Q: The target is a DUF3768 domain-containing protein from Caulobacter, possibly just one domain of it, and the binder is a 73-residue minibinder.

Target sequence: MTTIDASPVRELNDRFRMEVDHTLGRWVITSALNAKGPLFVQRACRAVQTFTAFGPENDPFGEHDCATLTLDNEAIIWKIDTYLDAEMKYAADHPEDPKRSYRVMTVMLSSDY

Starting binder sequence: PNPVEMRRRFIAEGKEIVAAATGLRRSATRRLLEAAFDRALAASGMDPDSPEGRAQRAFALVIMEQLLEKLPQ

How does the starting design sit on the target?

A: It uses its first and third helices. On helix 1, Val4, Arg7, Arg8, Ile11 and Lys15 line a target loop running from Pro56 to Phe61. On helix 3, Phe59 and Val62 rest against the target's strands around Cys66, while Glu69 and Lys70 lie near the target's Asp81 and Glu63, respectively. All structures and outcomes here are computed predictions, unverified by measurement.

Q: Call the best design so far the template, and compare each variant with it. Does mutating the binder's lysine 15 to serine improve binding?

A: No, predicted binding declines. Lys15 hydrogen-bonds to the backbone of the target's Pro60 and lies against Pro60 and Phe61. Serine makes no steady contact, probably because it is too short to reach the loop. The binder's Arg8 also loses touch with the target's Pro56.

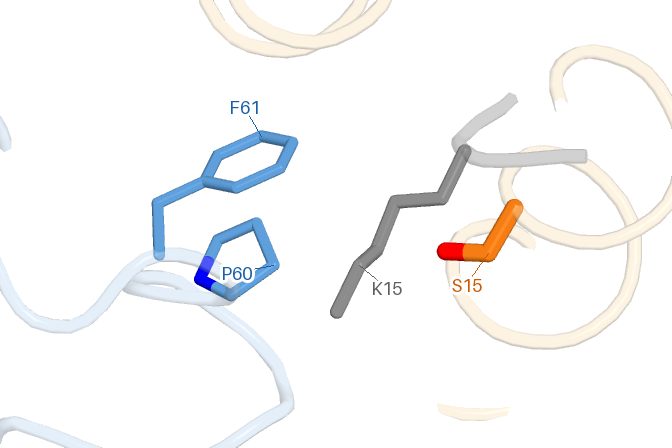
Lysine 15 to serine beside the target's Pro60 and Phe61, with the old side chain in gray, the new one in orange and target residues in blue. Dashes in these pictures mark polar contacts in a single prediction; the text counts only contacts that most of the models share.

Q: What does glutamate 69 to lysine do to affinity?

A: It raises predicted affinity. Glu69 puts a negative charge close to the target's Asp81, whereas lysine forms a salt bridge with it. Turning repulsion into attraction is the likely source of the gain. This variant becomes the template.

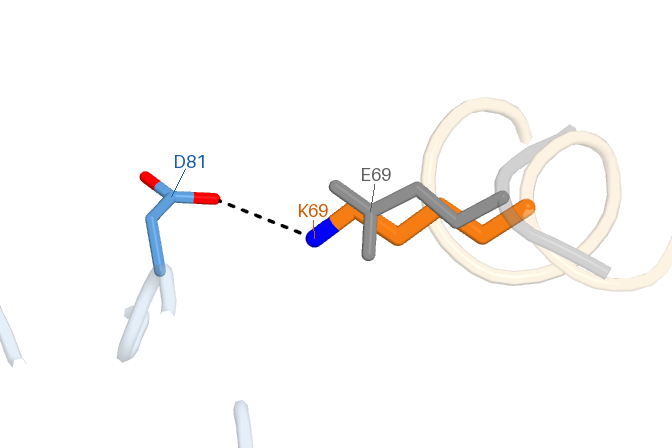
Glutamate 69 to lysine, with the target's Asp81.

Q: Is glutamate 65 to phenylalanine tolerated without loss of affinity?

A: No, a great deal of predicted affinity is lost. Glu65 only grazes the target's Tyr113. The ring presses against the target's Asp65, Cys66, Lys79 and Asp81, and the binder shifts. Its Val62 and Gln66 gain contacts, but on helix 1 Arg7 comes away from the target's Glu57 and Arg8 from Pro56. Fitting a bulky, nonpolar group into this largely charged patch seems to cost the hold on the loop.

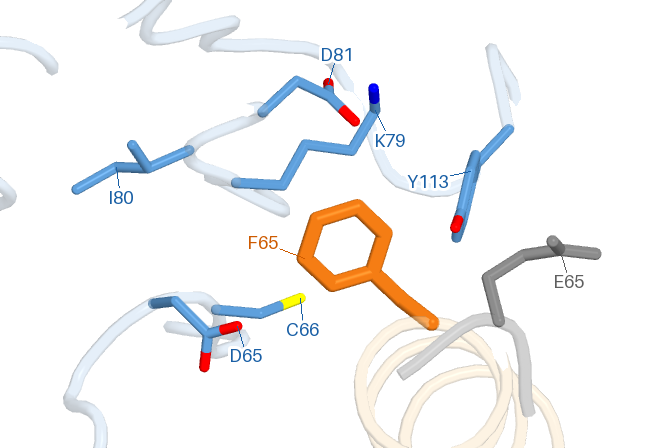
Glutamate 65 to phenylalanine, with the target's Asp65, Cys66, Lys79, Ile80, Asp81 and Tyr113.

Q: Does the valine 4 to isoleucine variant bind better than the template?

A: No, predicted binding is on a par. Both side chains rest on the target's Glu57 from the start of helix 1, and the extra carbon finds no new partner. Val4 stays.

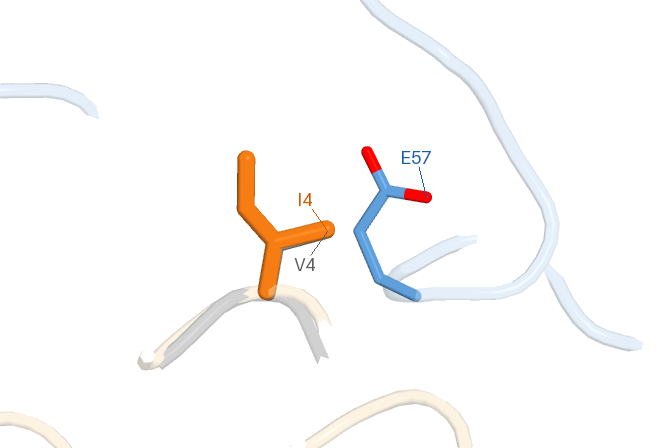
Valine 4 to isoleucine, with the target's Glu57.

Q: How does alanine 55 to serine affect affinity?

A: It leaves predicted affinity about unchanged. Ala55, on helix 3, just brushes the target's Ala75 and Ser110. Serine does the same, with no hydrogen bond appearing for its hydroxyl, so the template keeps alanine.

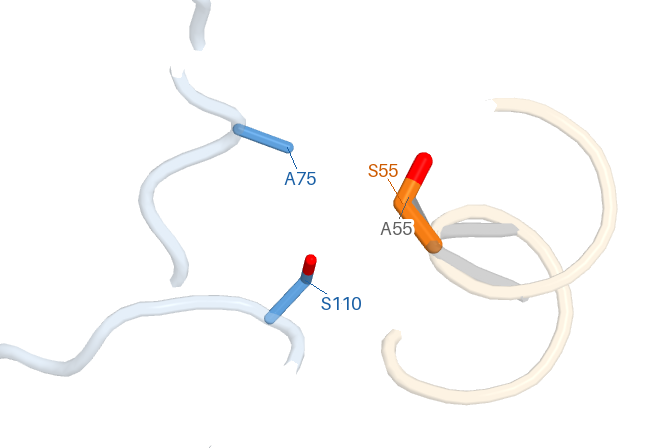
Alanine 55 to serine, with the target's Ala75 and Ser110.

Q: Can the template take glutamine 66 to arginine without losing affinity?

A: Yes, and predicted affinity even improves. Gln66 simply lies against the target's Asp65. Arginine forms salt bridges with both Asp65 and Asp81, and hydrogen-bonds to the backbone of Ile80. Its long reach and broad, positively charged tip appear well suited to this acidic patch, although the binder's Leu67 loses a contact with the target's Pro60. The template now carries both Arg66 and Lys69.

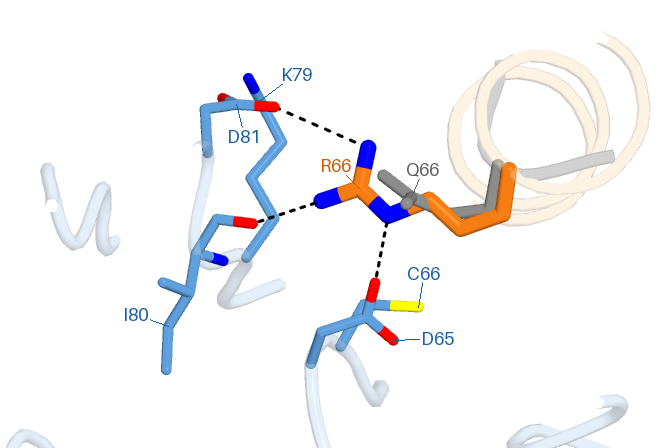
Glutamine 66 to arginine, with the target's Asp65, Cys66, Lys79, Ile80 and Asp81.

Q: Is binding improved by isoleucine 11 to phenylalanine?

A: No, predicted binding declines sharply. Ile11 sits against the target's Glu57 and Pro60, and the ring extends that to Pro56 and Asn58. Meanwhile the binder's Arg8 loses Pro56 and its Ile63 loses Asn58. The larger side chain may be crowding out its neighbors, so touching more of the loop need not mean fitting it better.

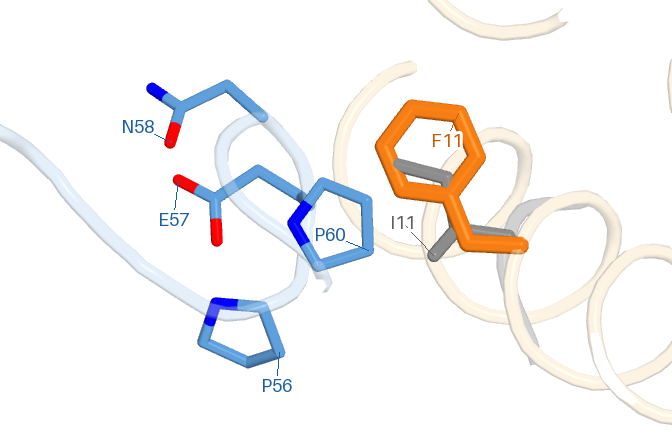
Isoleucine 11 to phenylalanine, with the target's Pro56, Glu57, Asn58 and Pro60.

Q: What happens to affinity with valine 4 to lysine?

A: Predicted affinity stays about the same. A positive charge beside the target's Glu57 might pair with it, but lysine only leans on that residue as valine does, without a salt bridge. The mutation is not kept.

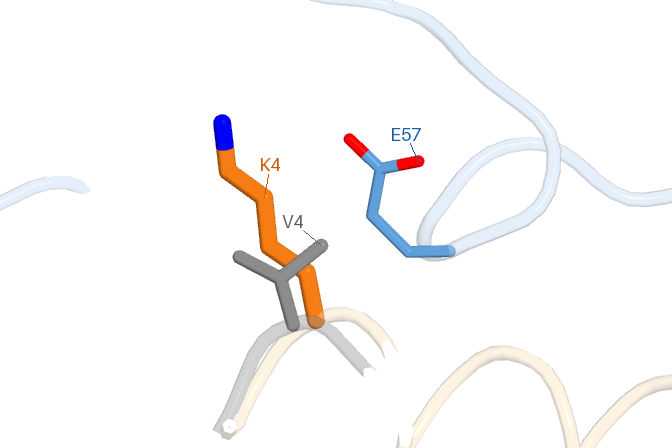
Valine 4 to lysine, with the target's Glu57.

Q: Is leucine 61 to tryptophan tolerated?

A: Yes, with predicted affinity essentially unchanged. Leu61, on helix 3, touches the target's Tyr113, and the much larger tryptophan touches that same residue and nothing new. There seems to be room for bulk here but no reward for it, and Leu61 stays.

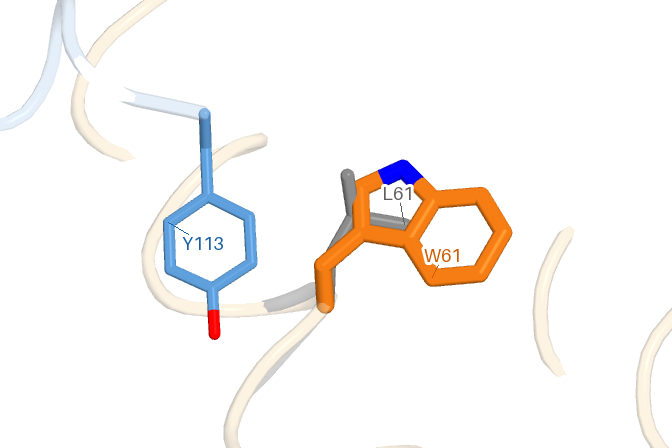
Leucine 61 to tryptophan, with the target's Tyr113.

Q: Compared with the template, does phenylalanine 59 to methionine improve binding?

A: No, binding is predicted to weaken. Phe59 nestles among the target's Asn58, Cys66, Ala67, Thr68 and Ile77. Methionine keeps the strand contacts but misses Asn58, which the binder's Ile63 also loses, though its Leu67 regains the target's Pro60. A broad, rigid ring probably fills this spot between loop and strands better than a slim, flexible chain.

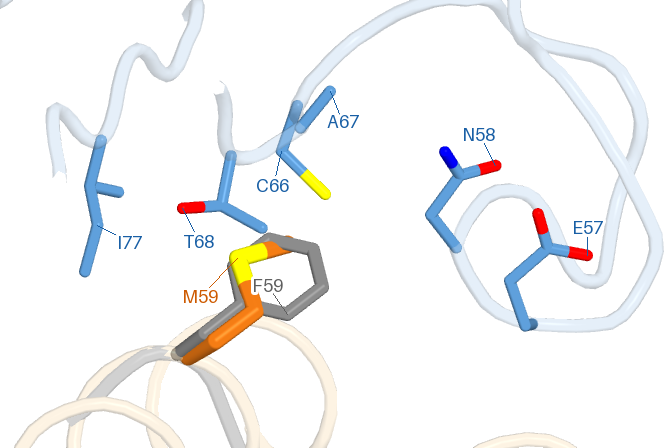
Phenylalanine 59 to methionine, with the target's Glu57, Asn58, Cys66, Ala67, Thr68 and Ile77.

Q: What does lysine 70 to glutamate do to affinity?

A: It leaves predicted affinity much as it is. Lys70 rests on the target's Phe61 and forms a salt bridge with Glu63; glutamate keeps only the Phe61 contact. The binder's Arg66 gives up the target's Asp81 and the Ile80 backbone, instead pairing with Glu63 and touching Phe61, while the binder's Ala58 gains the target's Tyr113. This rearrangement may offset the lost bridge. The template retains Lys70.

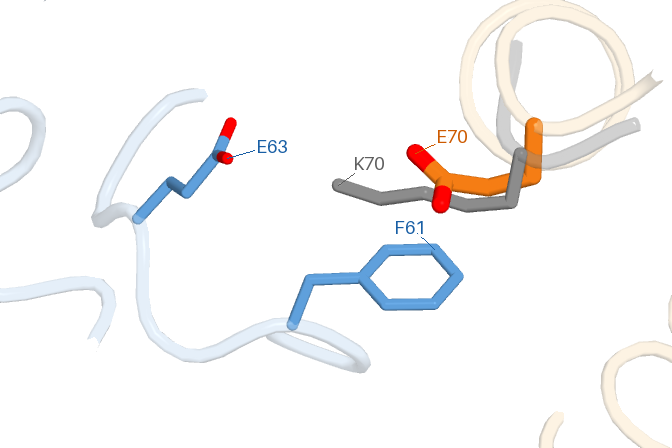
Lysine 70 to glutamate, with the target's Phe61 and Glu63.

Q: Does affinity hold up with leucine 61 to alanine?

A: Yes, it is predicted to stay level. Even alanine still reaches the target's Tyr113. With small, medium and large side chains faring alike, size appears to matter little at this position, and leucine remains.

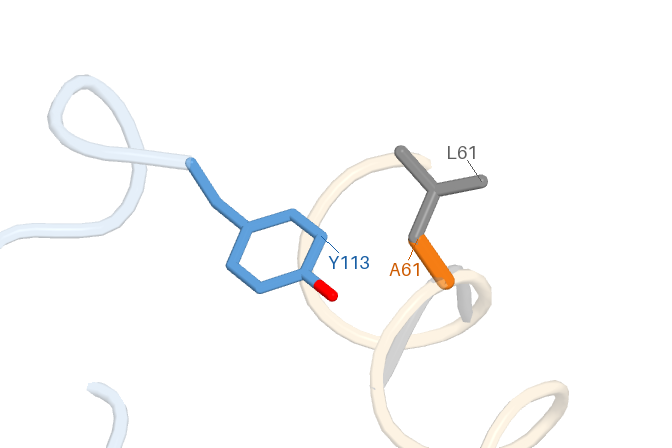
Leucine 61 to alanine, with the target's Tyr113.

Q: Does the valine 4 to leucine variant have improved binding?

A: No, it is predicted to match the template. Leucine lies against the target's Glu57, just as valine, isoleucine and lysine do. That contact seems indifferent to which of them supplies it, so Val4 is kept.

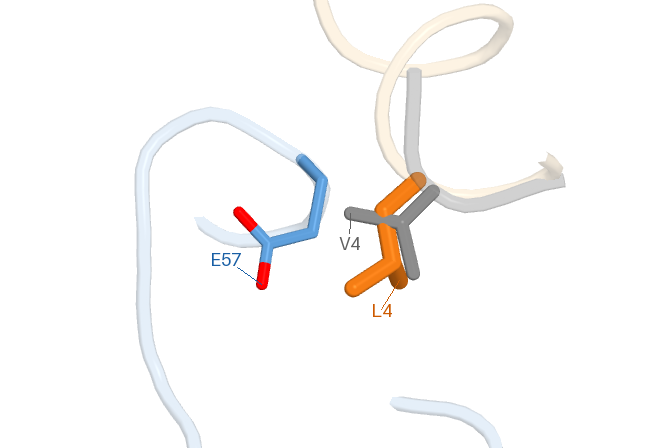
Valine 4 to leucine, with the target's Glu57.

Q: What is the effect of lysine 15 to tryptophan on affinity?

A: It lowers predicted affinity. Tryptophan settles on the target's Phe61 but gives up lysine's contact and backbone hydrogen bond with Pro60. The binder's Arg66 gains Phe61 too, while its Arg8 loses both the target's Pro56 and the salt bridge to Glu57. Since a small and a large replacement both lose Pro60, what probably counts is lysine's ability to place a hydrogen-bond donor at that backbone.

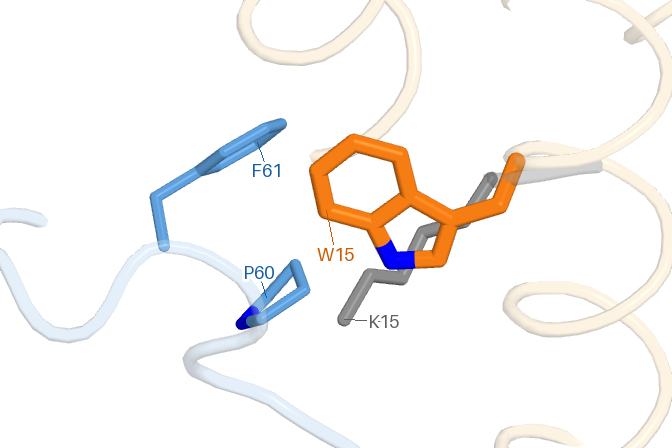
Lysine 15 to tryptophan, with the target's Pro60 and Phe61.

Q: Is arginine 7 to phenylalanine tolerated without loss of affinity?

A: Yes, predicted affinity is about unchanged. Arg7 lies along the target's Glu57 and hydrogen-bonds to its backbone. Phenylalanine keeps the contact but cannot make the bond. Either that bond contributes little or the ring's packing makes up for it; the contacts do not say which. Arg7 stays.

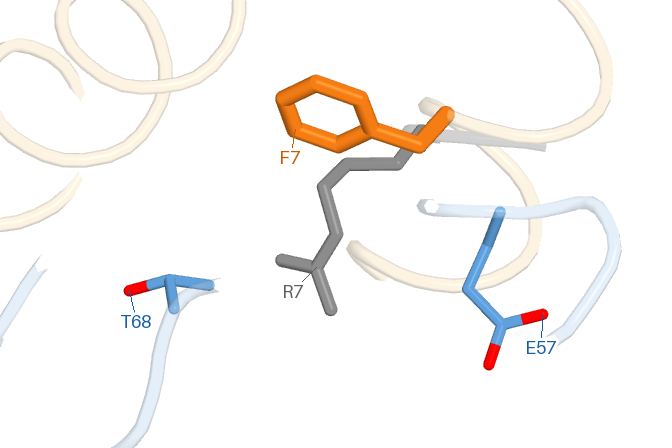
Arginine 7 to phenylalanine, with the target's Glu57 and Thr68.

Q: Does arginine 8 to proline give better binding than the template?

A: No, predicted binding falls. Arg8 touches the target's Pro56 and Glu57 and forms a salt bridge with the latter. Proline retains only a plain contact with Glu57, and the binder's Val4 comes away from that residue. Proline also lacks the backbone hydrogen that a helix relies on, so distortion of helix 1 may add to the cost of the lost bridge.

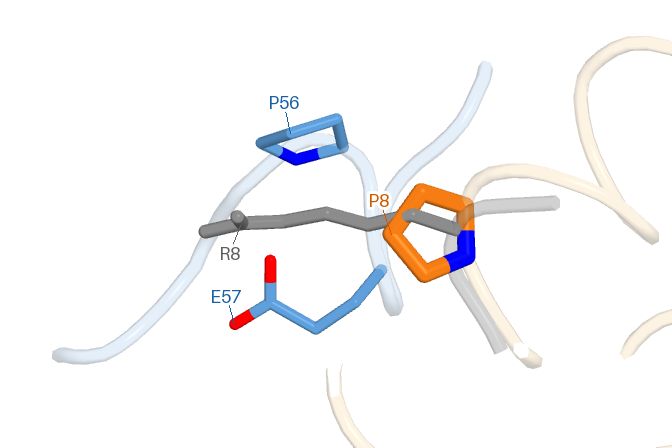
Arginine 8 to proline, with the target's Pro56 and Glu57.

Q: How does affinity respond to alanine 55 to glutamine?

A: The prediction is about unchanged. Glutamine makes fuller contact with the target's Ala75 and Ser110 than alanine does, but adds no hydrogen bond. Extra contact in this spot seems to be worth little, and the mutation is not carried forward.

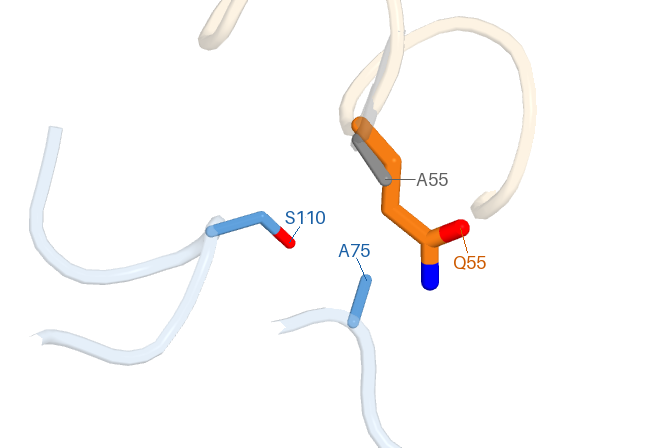
Alanine 55 to glutamine, with the target's Ala75 and Ser110.

Q: Which design comes out best overall?

A: The one combining glutamate 69 to lysine with glutamine 66 to arginine. It is predicted to bind far better than the starting design, and its interface is modelled with confidence. In that structure Arg66 pairs with the target's Asp81, while Lys69 no longer shows a steady contact, so its lasting benefit may be the removal of a repelling charge. The binder's Glu65 hydrogen-bonds to the target's Tyr113 but also sits near the like-charged Asp81.

Final binder sequence: PNPVEMRRRFIAEGKEIVAAATGLRRSATRRLLEAAFDRALAASGMDPDSPEGRAQRAFALVIMERLLKKLPQ

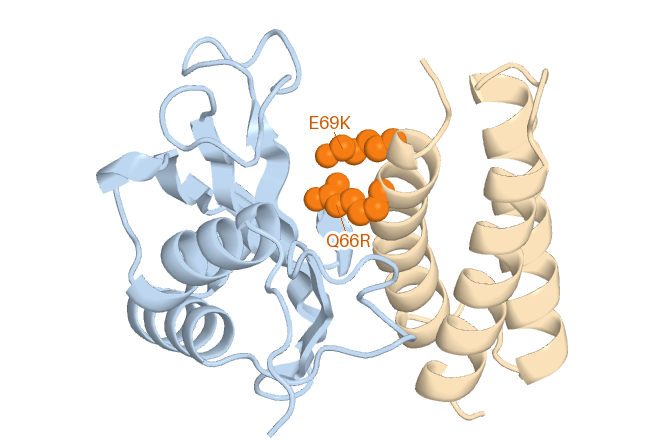
The whole final complex, with the target in pale blue, the binder in pale orange and the side chains that differ from the start as orange spheres.

Q: What does this target want from a binder?

A: The predictions favor positive charge on helix 3 facing the target's Asp65 and Asp81, with arginine at binder position 66 and lysine in place of glutamate at 69. They prefer an aromatic ring to methionine at 59, against the target's Asn58 and the strands around Cys66 and Ile77. Along the target's Pro56 to Phe61 loop, they favor arginine at 8 to pair with Glu57, the moderate bulk of isoleucine at 11, and lysine at 15 to reach the Pro60 backbone.

Binder positions 4, 7, 55, 61 and 70 accept the replacements tried, with no clear predicted gain. The changes to avoid are proline at 8, serine or tryptophan at 15 and, above all, phenylalanine at 11 or 65, where new contacts come at the expense of the existing hold on the target's loop.